The target is a GGDEF domain-containing protein from Exiguobacterium.

Target sequence: MPNRRNFYERAGQAILEQDSVTVVVVDLDGFKSINDTYGHQIGDAFLIHLAQLLERTVKPPGFAARVGGDEFFLLLPNQTPDQLHRFAASLLETFQENPFILAEELIEIRTSIGLSYSPDHGISLDTLIHHADQAMYHIKYNGKNGYRIHDTLDSIQRPSEGGTR

Starting binder sequence: SREEIIAFLRKMSTEELEELYDNARSKQRFYLKLLREKGYSKEERKEFLKKYYEAAELSFLAEDVLDEKEAEAARQ

Backbone model:
Amino acid sequence: MPNRRNFYERAGQAILEQDSVTVVVVDLDGFKSINDTYGHQIGDAFLIHLAQLLERTVKPPGFAARVGGDEFFLLLPNQTPDQLHRFAASLLETFQENPFILAEELIEIRTSIGLSYSPDHGISLDTLIHHADQAMYHIKYNGKNGYRIHDTLDSIQRPSEGGTR
Amino acid sequence: SREEIIAFLRKMSTEELEELYDNARSKQRFYLKLLREKGYSKEERKEFLKKYYEAAELSFLAEDVLDEKEAEAARQ
């Protein structure tokens, strides 16, 4: 799976080459608790499982990258807002259908997902990442395990009126 | 083997493959529901897990082959 450097290189090129790109931030809910409960070896296996699901789900020319311990970025070229709603809902369904299973344990995959797209939400990669991150944090602080497409009213300090659409 | 399954799937019509995919997804969900329930023996859970993984892998492989067929059709 691509790392943070690879994401910036490939996503930066996609912004130049494509009419529109979407940045998706995927943050794993409760990963610290998984490590605390099961240890780092099982936590690492959990992240490998999640990475494999993302690689199977995100089709070329889109791609997924692991940019931190429990944080992933996706790049999706040329998507409409309706396609993004369907993609995000399908991704959450894939996580629900593919939990991490040990012999005696089943560990659910719960994620907070934020999306932003060019040009509406920014034209630079850094702006798109920032806006997707804000949308992800809105989910993380409003119930977790969901998705949100960036809205100009998104702020950690300001509740959204639109809900979880 | 995985390669043998893919070869078999590639020979199917799109309509047949879509039905196989839907059936595999339904099996995947069915056995996952059983794995989430309490009260089954270790032997029963082992069988459910085997069936779950078989269905999940078939679902992913069928989807991959459906994507290949769509890409080929788009080039024609």
């Amino acid at each position: 799976m691509p790392n943070r450097r690879n994401f910036y290189e490939r996503a930066g090129q996609a912004i130049l080459e494509q009419d529109s790109v979407t940045v998706v931030v995927v943050d794993l809910d409760g990963f610290k608790s998984i490590n605390d409960t099961y240890g780092h070896q099982i936590g690492d296996a959990f992240l490998i499982h999640l990475a494999q699901l993302l690689e199977r789900t995100v089709k070329p020319p889109g791609f997924a990258a692991r940019v931190g311990g429990d944080e992933f970025f996706l790049l999706l070229p040329n998507q409409t807002p309706d396609q993004l709603h369907r993609f995000a809902a399908s991704l959450l369904e894939t996580f629900q259908e593919n939990p991490f299973i040990l012999a005696e344990e089943l560990i659910e995959i719960r994620t907070s997902i934020g999306l932003s797209y060019s040009p509406d939400h920014g034209i630079s990669l850094d702006t798109l990442i920032h806006h997707a991150d804000q949308a992800m944090y809105h989910i993380k602080y409003n119930g977790k395990n969901g998705y949100r497409i960036h809205d100009t009213l998104d702020s950690i300090q300001r509740p959204s009126e639109g809900g979880t659409r | 083997s995985r390669e043998e399954i893919i070869a078999f799937l590639r020979k199917m019509s799109t309509e047949e493959l879509e039905e196989l995919y839907d059936n595999a997804r339904s099996k995947q969900r069915f056995y996952l529901k059983l794995l989430r329930e309490k009260g089954y023996s270790k032997e029963e859970r082992k069988e459910f897990l085997k069936k779950y993984y078989e269905a999940a892998e078939l679902s992913f492989l069928a989807e991959d082959v459906l994507d290949e067929k769509e890409a080929e059709a788009a080039r024609q």

All structures and effects on binding here are computed, not measured, and reflect how a structure prediction model judges the interface.

## Variant 1: position 22

D22, in the binder's second helix, has no lasting contact with the target. What does D22→A do to the starting sequence, our first working design?

Result: The ranking is essentially unchanged, and D22 stays. Alanine makes no contact either, which probably explains the indifference.

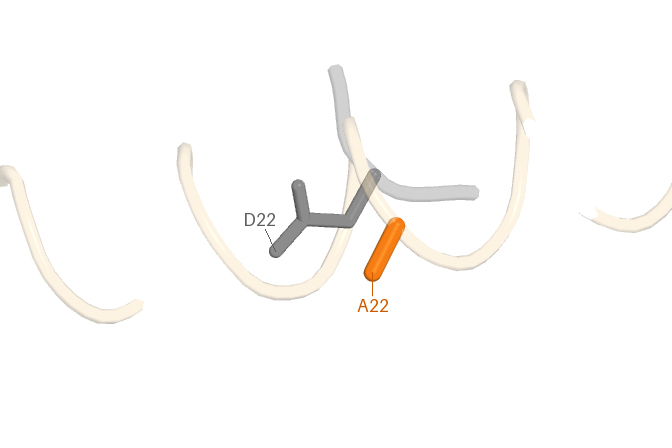
D22→A, with no target residue near enough to draw; close-ups show old side chains in gray, new ones in orange and target residues in blue. These views use one predicted model apiece and draw its polar contacts as dashes; the text counts only contacts that most of the models share.

## Variant 2: positions 36 and 52

Binder R36, in helix 2, hydrogen-bonds to the target's Q96 backbone and forms a salt bridge with E108. Binder Y52, in helix 3, hydrogen-bonds to the target's E97 backbone and lies against I101. How does R36→E + Y52→T fare?

Result: It ranks far worse and cannot be placed reliably on the target. Glutamate would face a like charge at E108, and threonine probably lacks tyrosine's reach, but their effects cannot be separated.

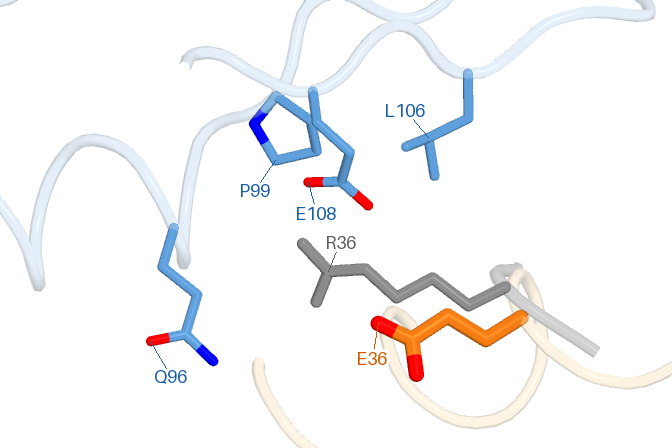
R36→E, overlaid on the earlier design's pose, with target Q96, P99, L106 and E108.

## Variant 3: position 67

Binder D67, in helix 3, forms a salt bridge with the target's loop residue K59. What follows from D67→F?

Result: The modelled interaction gets stronger, and this becomes the working design. The ring rests against K59, probably exploiting lysine's hydrocarbon stem while binder D64 still pairs with its charge.

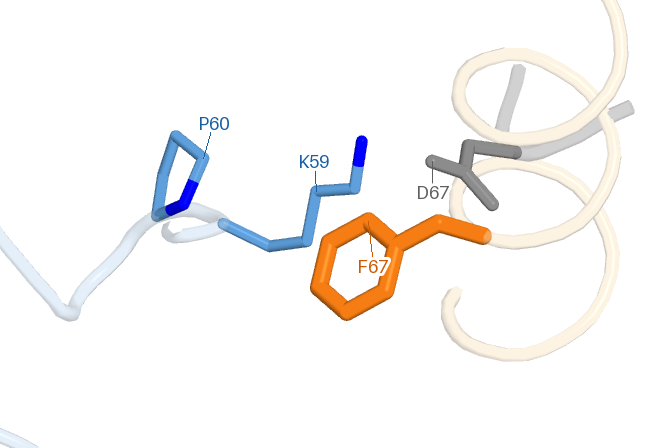
D67→F beside target K59 and P60.

## Variant 4: positions 35 and 49

Binder L35 grazes the target's strand residues I101 and L106, while binder L49 sits against I101. What about L35→F + L49→K?

Result: This is expected to be a weaker binder and is dropped. F35 meets target I101, E104 and L106; K49 keeps I101 and hydrogen-bonds to the A103 backbone; binder F67 gains target P60. These added contacts leave the decline unexplained.

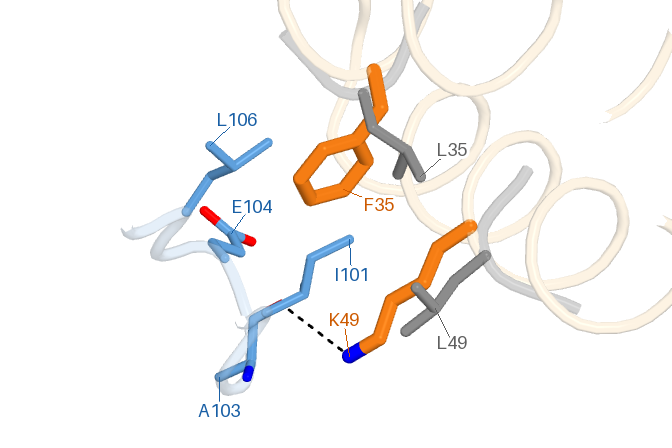
L35→F + L49→K with target I101, A103, E104 and L106.

## Variant 5: position 28

Binder Q28, in helix 2, hydrogen-bonds to the target's N98 and the backbone of E97. How does Q28→N compare?

Result: The variant ranks far worse. N28 loses both bonds and only brushes E97. The amide is the same, but a side chain one carbon shorter apparently cannot deliver it to its partners.

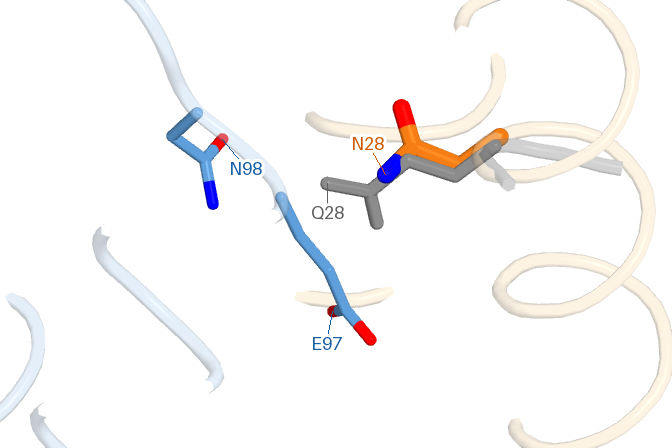
Q28→N near target E97 and N98.

## Variant 6: position 34

Binder L34, in helix 2, makes no persistent target contact. Does L34→K matter?

Result: The ranking hardly moves, and L34 stays. Lysine also remains clear of the target, so its charge presumably has little to act on.

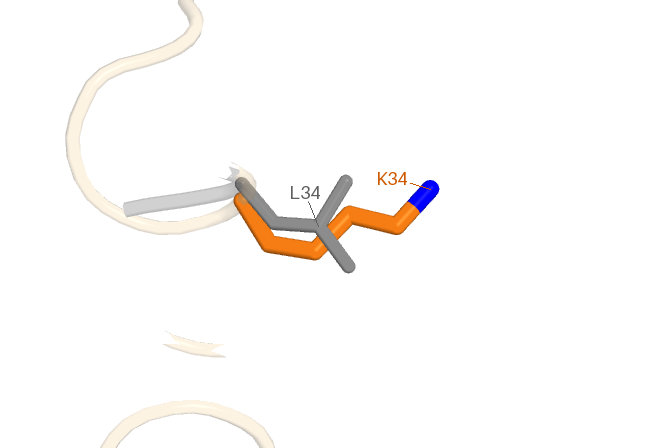
L34→K, with no target residue within drawing range.

## Variant 7: positions 35 and 57

Binder L35 lightly touches target I101 and L106, and binder E57 forms a salt bridge with target R56. What happens with L35→V + E57→M?

Result: It ranks far worse, with no dependable bound arrangement. Methionine cannot form the salt bridge, and valine is shorter and less suited to a helix than leucine. Either could contribute.

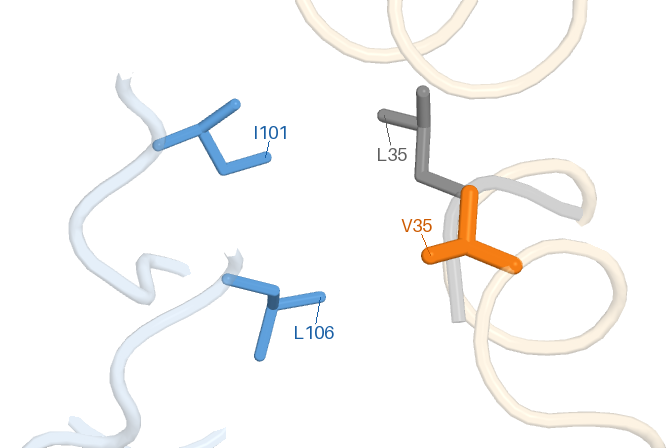
L35→V with target I101 and L106.

## Variant 8: position 45

Binder R45, in helix 3, skims the target's loop residues A103 and E104. What does R45→F bring?

Result: The variant ranks about level, so it is not adopted. The ring lies against E104, perhaps just exchanging one modest contact for another.

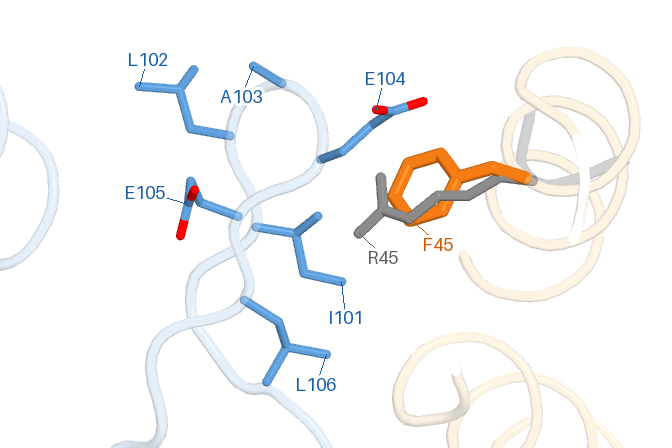
R45→F beside target residues I101 through L106.

## Variant 9: position 60

Binder F60, in helix 3, nestles against target L53, R56 and N98. How does F60→M perform?

Result: The modelled interaction gets weaker. Methionine keeps only R56, and binder E57 loses its salt bridge to that residue. A broad ring may both cover this patch and hold the arginine in place.

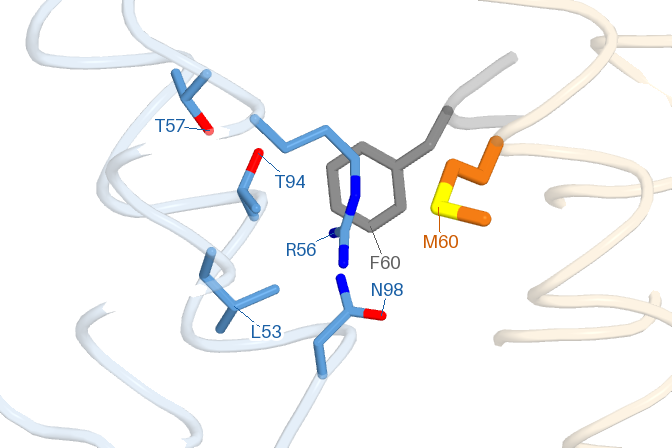
F60→M among target L53, R56, T57, T94 and N98.

## Variant 10: positions 45 and 63

Binder R45 has glancing contact with target A103 and E104, as binder E63 does with target K59. What comes of R45→F + E63→D?

Result: The variant ranks better and becomes the working design, with both replacements. F45 rests on E104, and D63 forms a salt bridge with K59. Since R45→F alone changed little, the gain likely comes from the shorter acid placing its charge better, or from the combination.

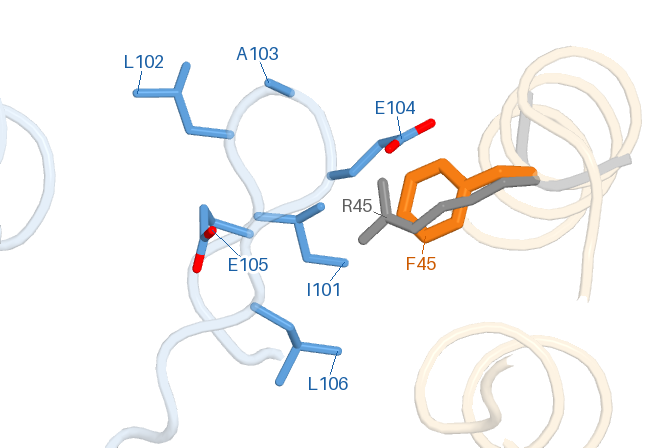
R45→F alongside target residues I101 through L106.

## Variant 11: position 60

In the working design, binder F60 contacts target L53, R56, T94 and N98. What is the effect of F60→R?

Result: A weaker binder is expected. R60 touches only R56, bringing positive charges together, and binder E57 loses its salt bridge. Binder R2 no longer sits near R56's like charge, but any relief seems insufficient. Repulsion may add to the cost of losing the ring.

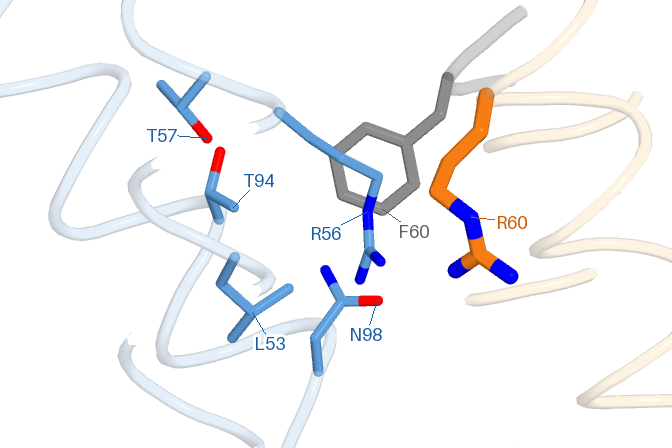
F60→R with target L53, R56, T57, T94 and N98.

## Variant 12: positions 29 and 52

Binder R29 lies along target E97 and pairs with its charge. Binder Y52 bonds to that residue's backbone and contacts target I101. Where does R29→Y + Y52→T land?

Result: The modelled interaction gets much weaker. Neither new residue holds on to the target, although binder F45 gains I101. Losing both grips on E97 is the likely cause, in unknown proportions.

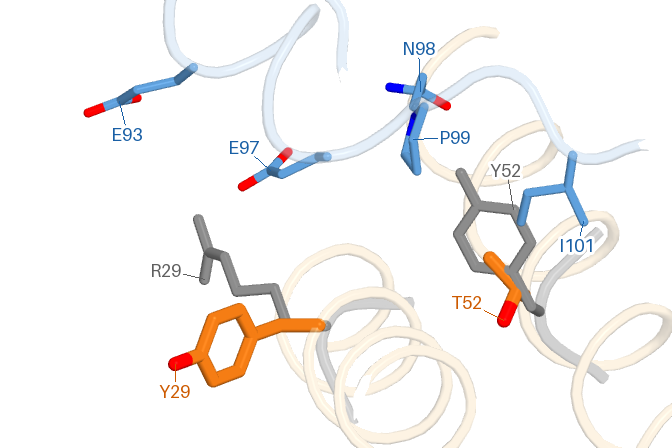
R29→Y + Y52→T near target E93, E97, N98, P99 and I101.

## Variant 13: position 45

Binder F45 leans on target E104. What does adding a hydroxyl through F45→Y do?

Result: There is no appreciable change in rank, and F45 stays. Tyrosine makes no sustained contact, suggesting that the touch on E104 contributes little.

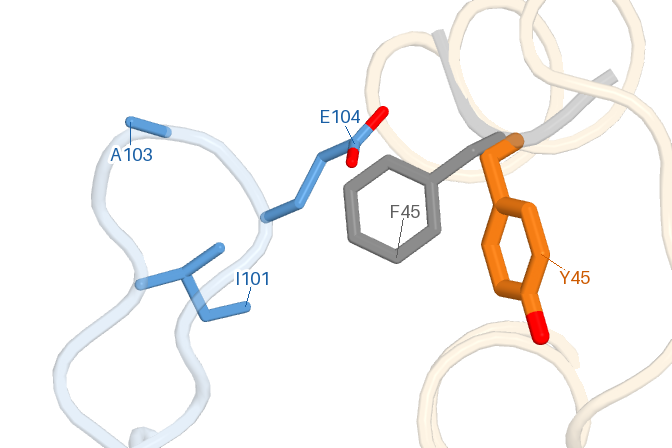
F45→Y near target I101, A103 and E104.

## Variant 14: positions 35 and 57

Binder L35 just reaches target I101 and L106, while binder E57 pairs with target R56. How does L35→F + E57→N turn out?

Result: It ranks worse. Binder F35 and F45 both settle against I101, and N57 hydrogen-bonds to R56. Trading a salt bridge for a neutral partner may be costly, but L35→F also appeared in variant 4, so it remains a suspect.

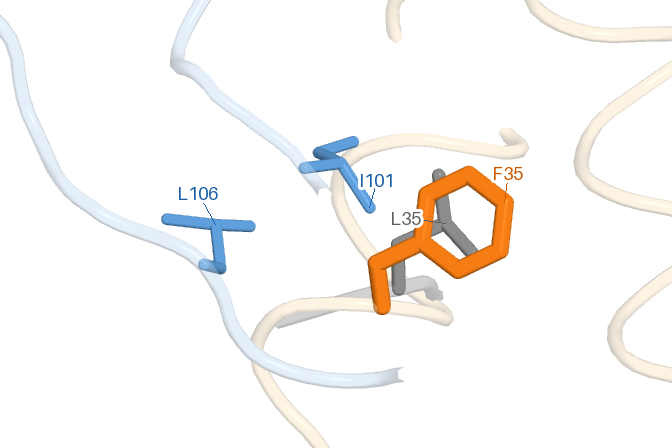
L35→F beside target I101 and L106.

## Variant 15: positions 29 and 63

Binder R29 and D63 form salt bridges with target E97 and K59, respectively. What follows from R29→Y + D63→E?

Result: This variant is expected to be a much weaker binder. Neither replacement keeps a stable target contact. The loss of charge pairs at separate parts of the interface probably explains it, though neither replacement is isolated.

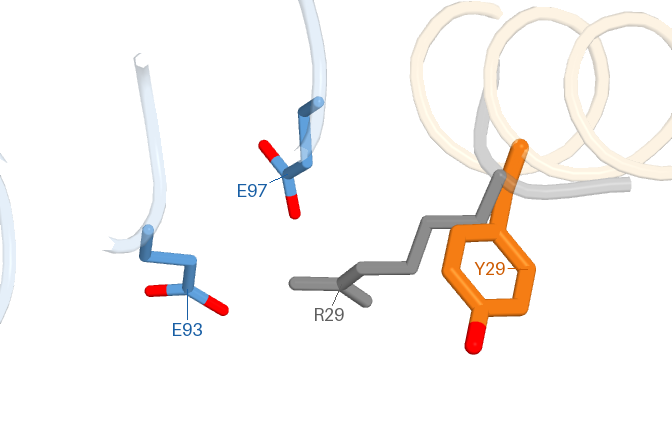
R29→Y near target E93 and E97.

## Variant 16: position 36

Binder R36 links the target's Q96 backbone and E108. How does R36→L compare?

Result: The ranking is worse. Binder L36 and L35 now sit against target L106, and binder F45 gains target A103. This nonpolar packing apparently cannot repay arginine's hydrogen bond and salt bridge.

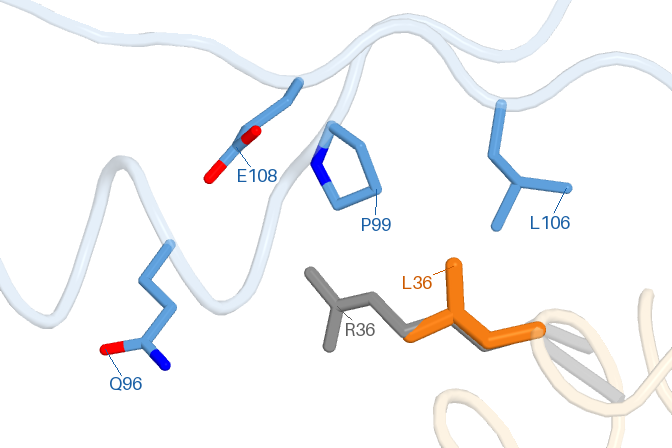
R36→L with target Q96, P99, L106 and E108.

## Variant 17: position 60

Binder F60 covers target L53, R56, T94 and N98. What happens with F60→A?

Result: The modelled interaction weakens. Alanine touches only R56, which again loses its salt bridge with binder E57 and its proximity to binder R2. Methionine, arginine and alanine all fall short, pointing to the ring's shape and breadth as the useful features.

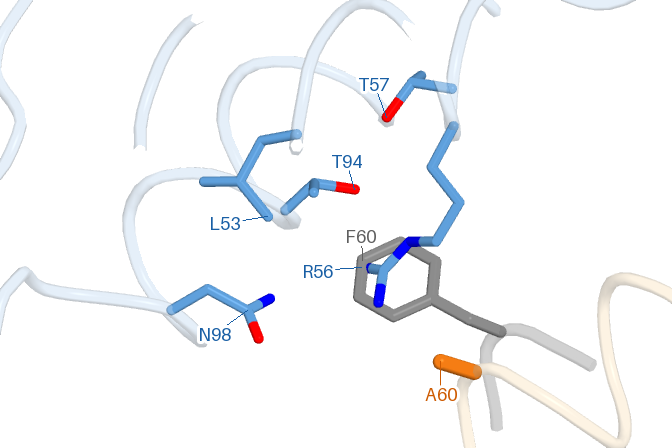
F60→A amid target L53, R56, T57, T94 and N98.

## Variant 18: positions 29 and 49

Binder R29 rests on target E97 and forms a salt bridge with it, while binder L49 contacts target I101. What does R29→N + L49→A do?

Result: The variant ranks worse. N29 still meets E97 but without charge pairing, and A49 scarcely reaches I101. Binder F45 spreads onto target I101, A103 and E105, evidently too little compensation. Either replacement could be responsible.

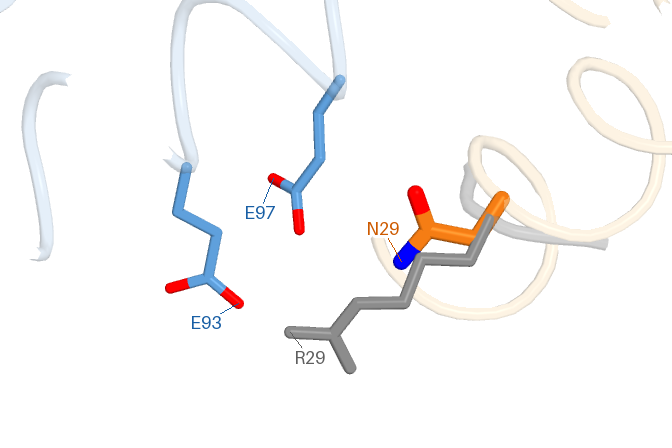
R29→N beside target E93 and E97.

## What the target asks of a binder

The best design overall is variant 10, which carries R45→F + E63→D + D67→F and ranks far better than the start.

Final sequence: SREEIIAFLRKMSTEELEELYDNARSKQRFYLKLLREKGYSKEEFKEFLKKYYEAAELSFLADDVLFEKEAEAARQ

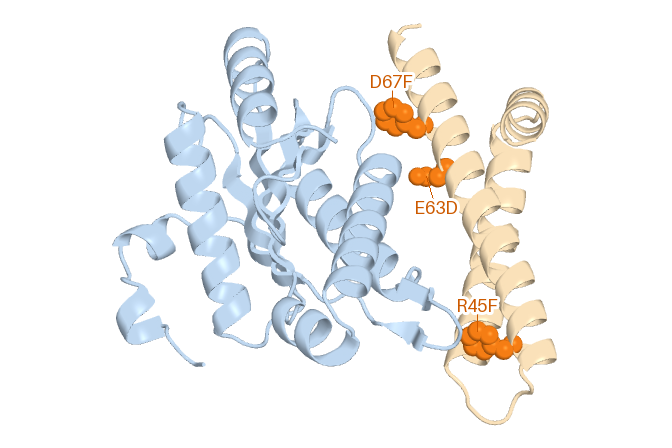
The final complex, with the target in pale blue, the binder in pale orange and side chains that differ from the start as orange spheres.

The predictions favor long polar side chains around the target's acidic E93, E97 and E108. Binder Q28 reaches N98 and the E97 backbone, and R36 spans the Q96 backbone and E108; single replacements support both. Binder R29 and Y52 also hold E97 and appear important, though they were changed only in pairs. Binder R25, pairing with E93 and E97, and L32, against E97 and P99, were never varied.

On the target's basic side, the predictions favor aromatic rings beside acids. Binder F60 covers L53, R56, T94 and N98 while E57 pairs with R56. Binder F67 lies against K59 while D63 and D64 meet its charge.

Near target I101, the binder's leucines at 35 and 49 are the safer choices, on evidence from paired replacements. Binder positions 22, 34 and 45 tolerate the changes tried. The predictions argue against shortening Q28, removing R36's charge or giving up the F60 ring, and extra contacts elsewhere do not necessarily make a design rank better.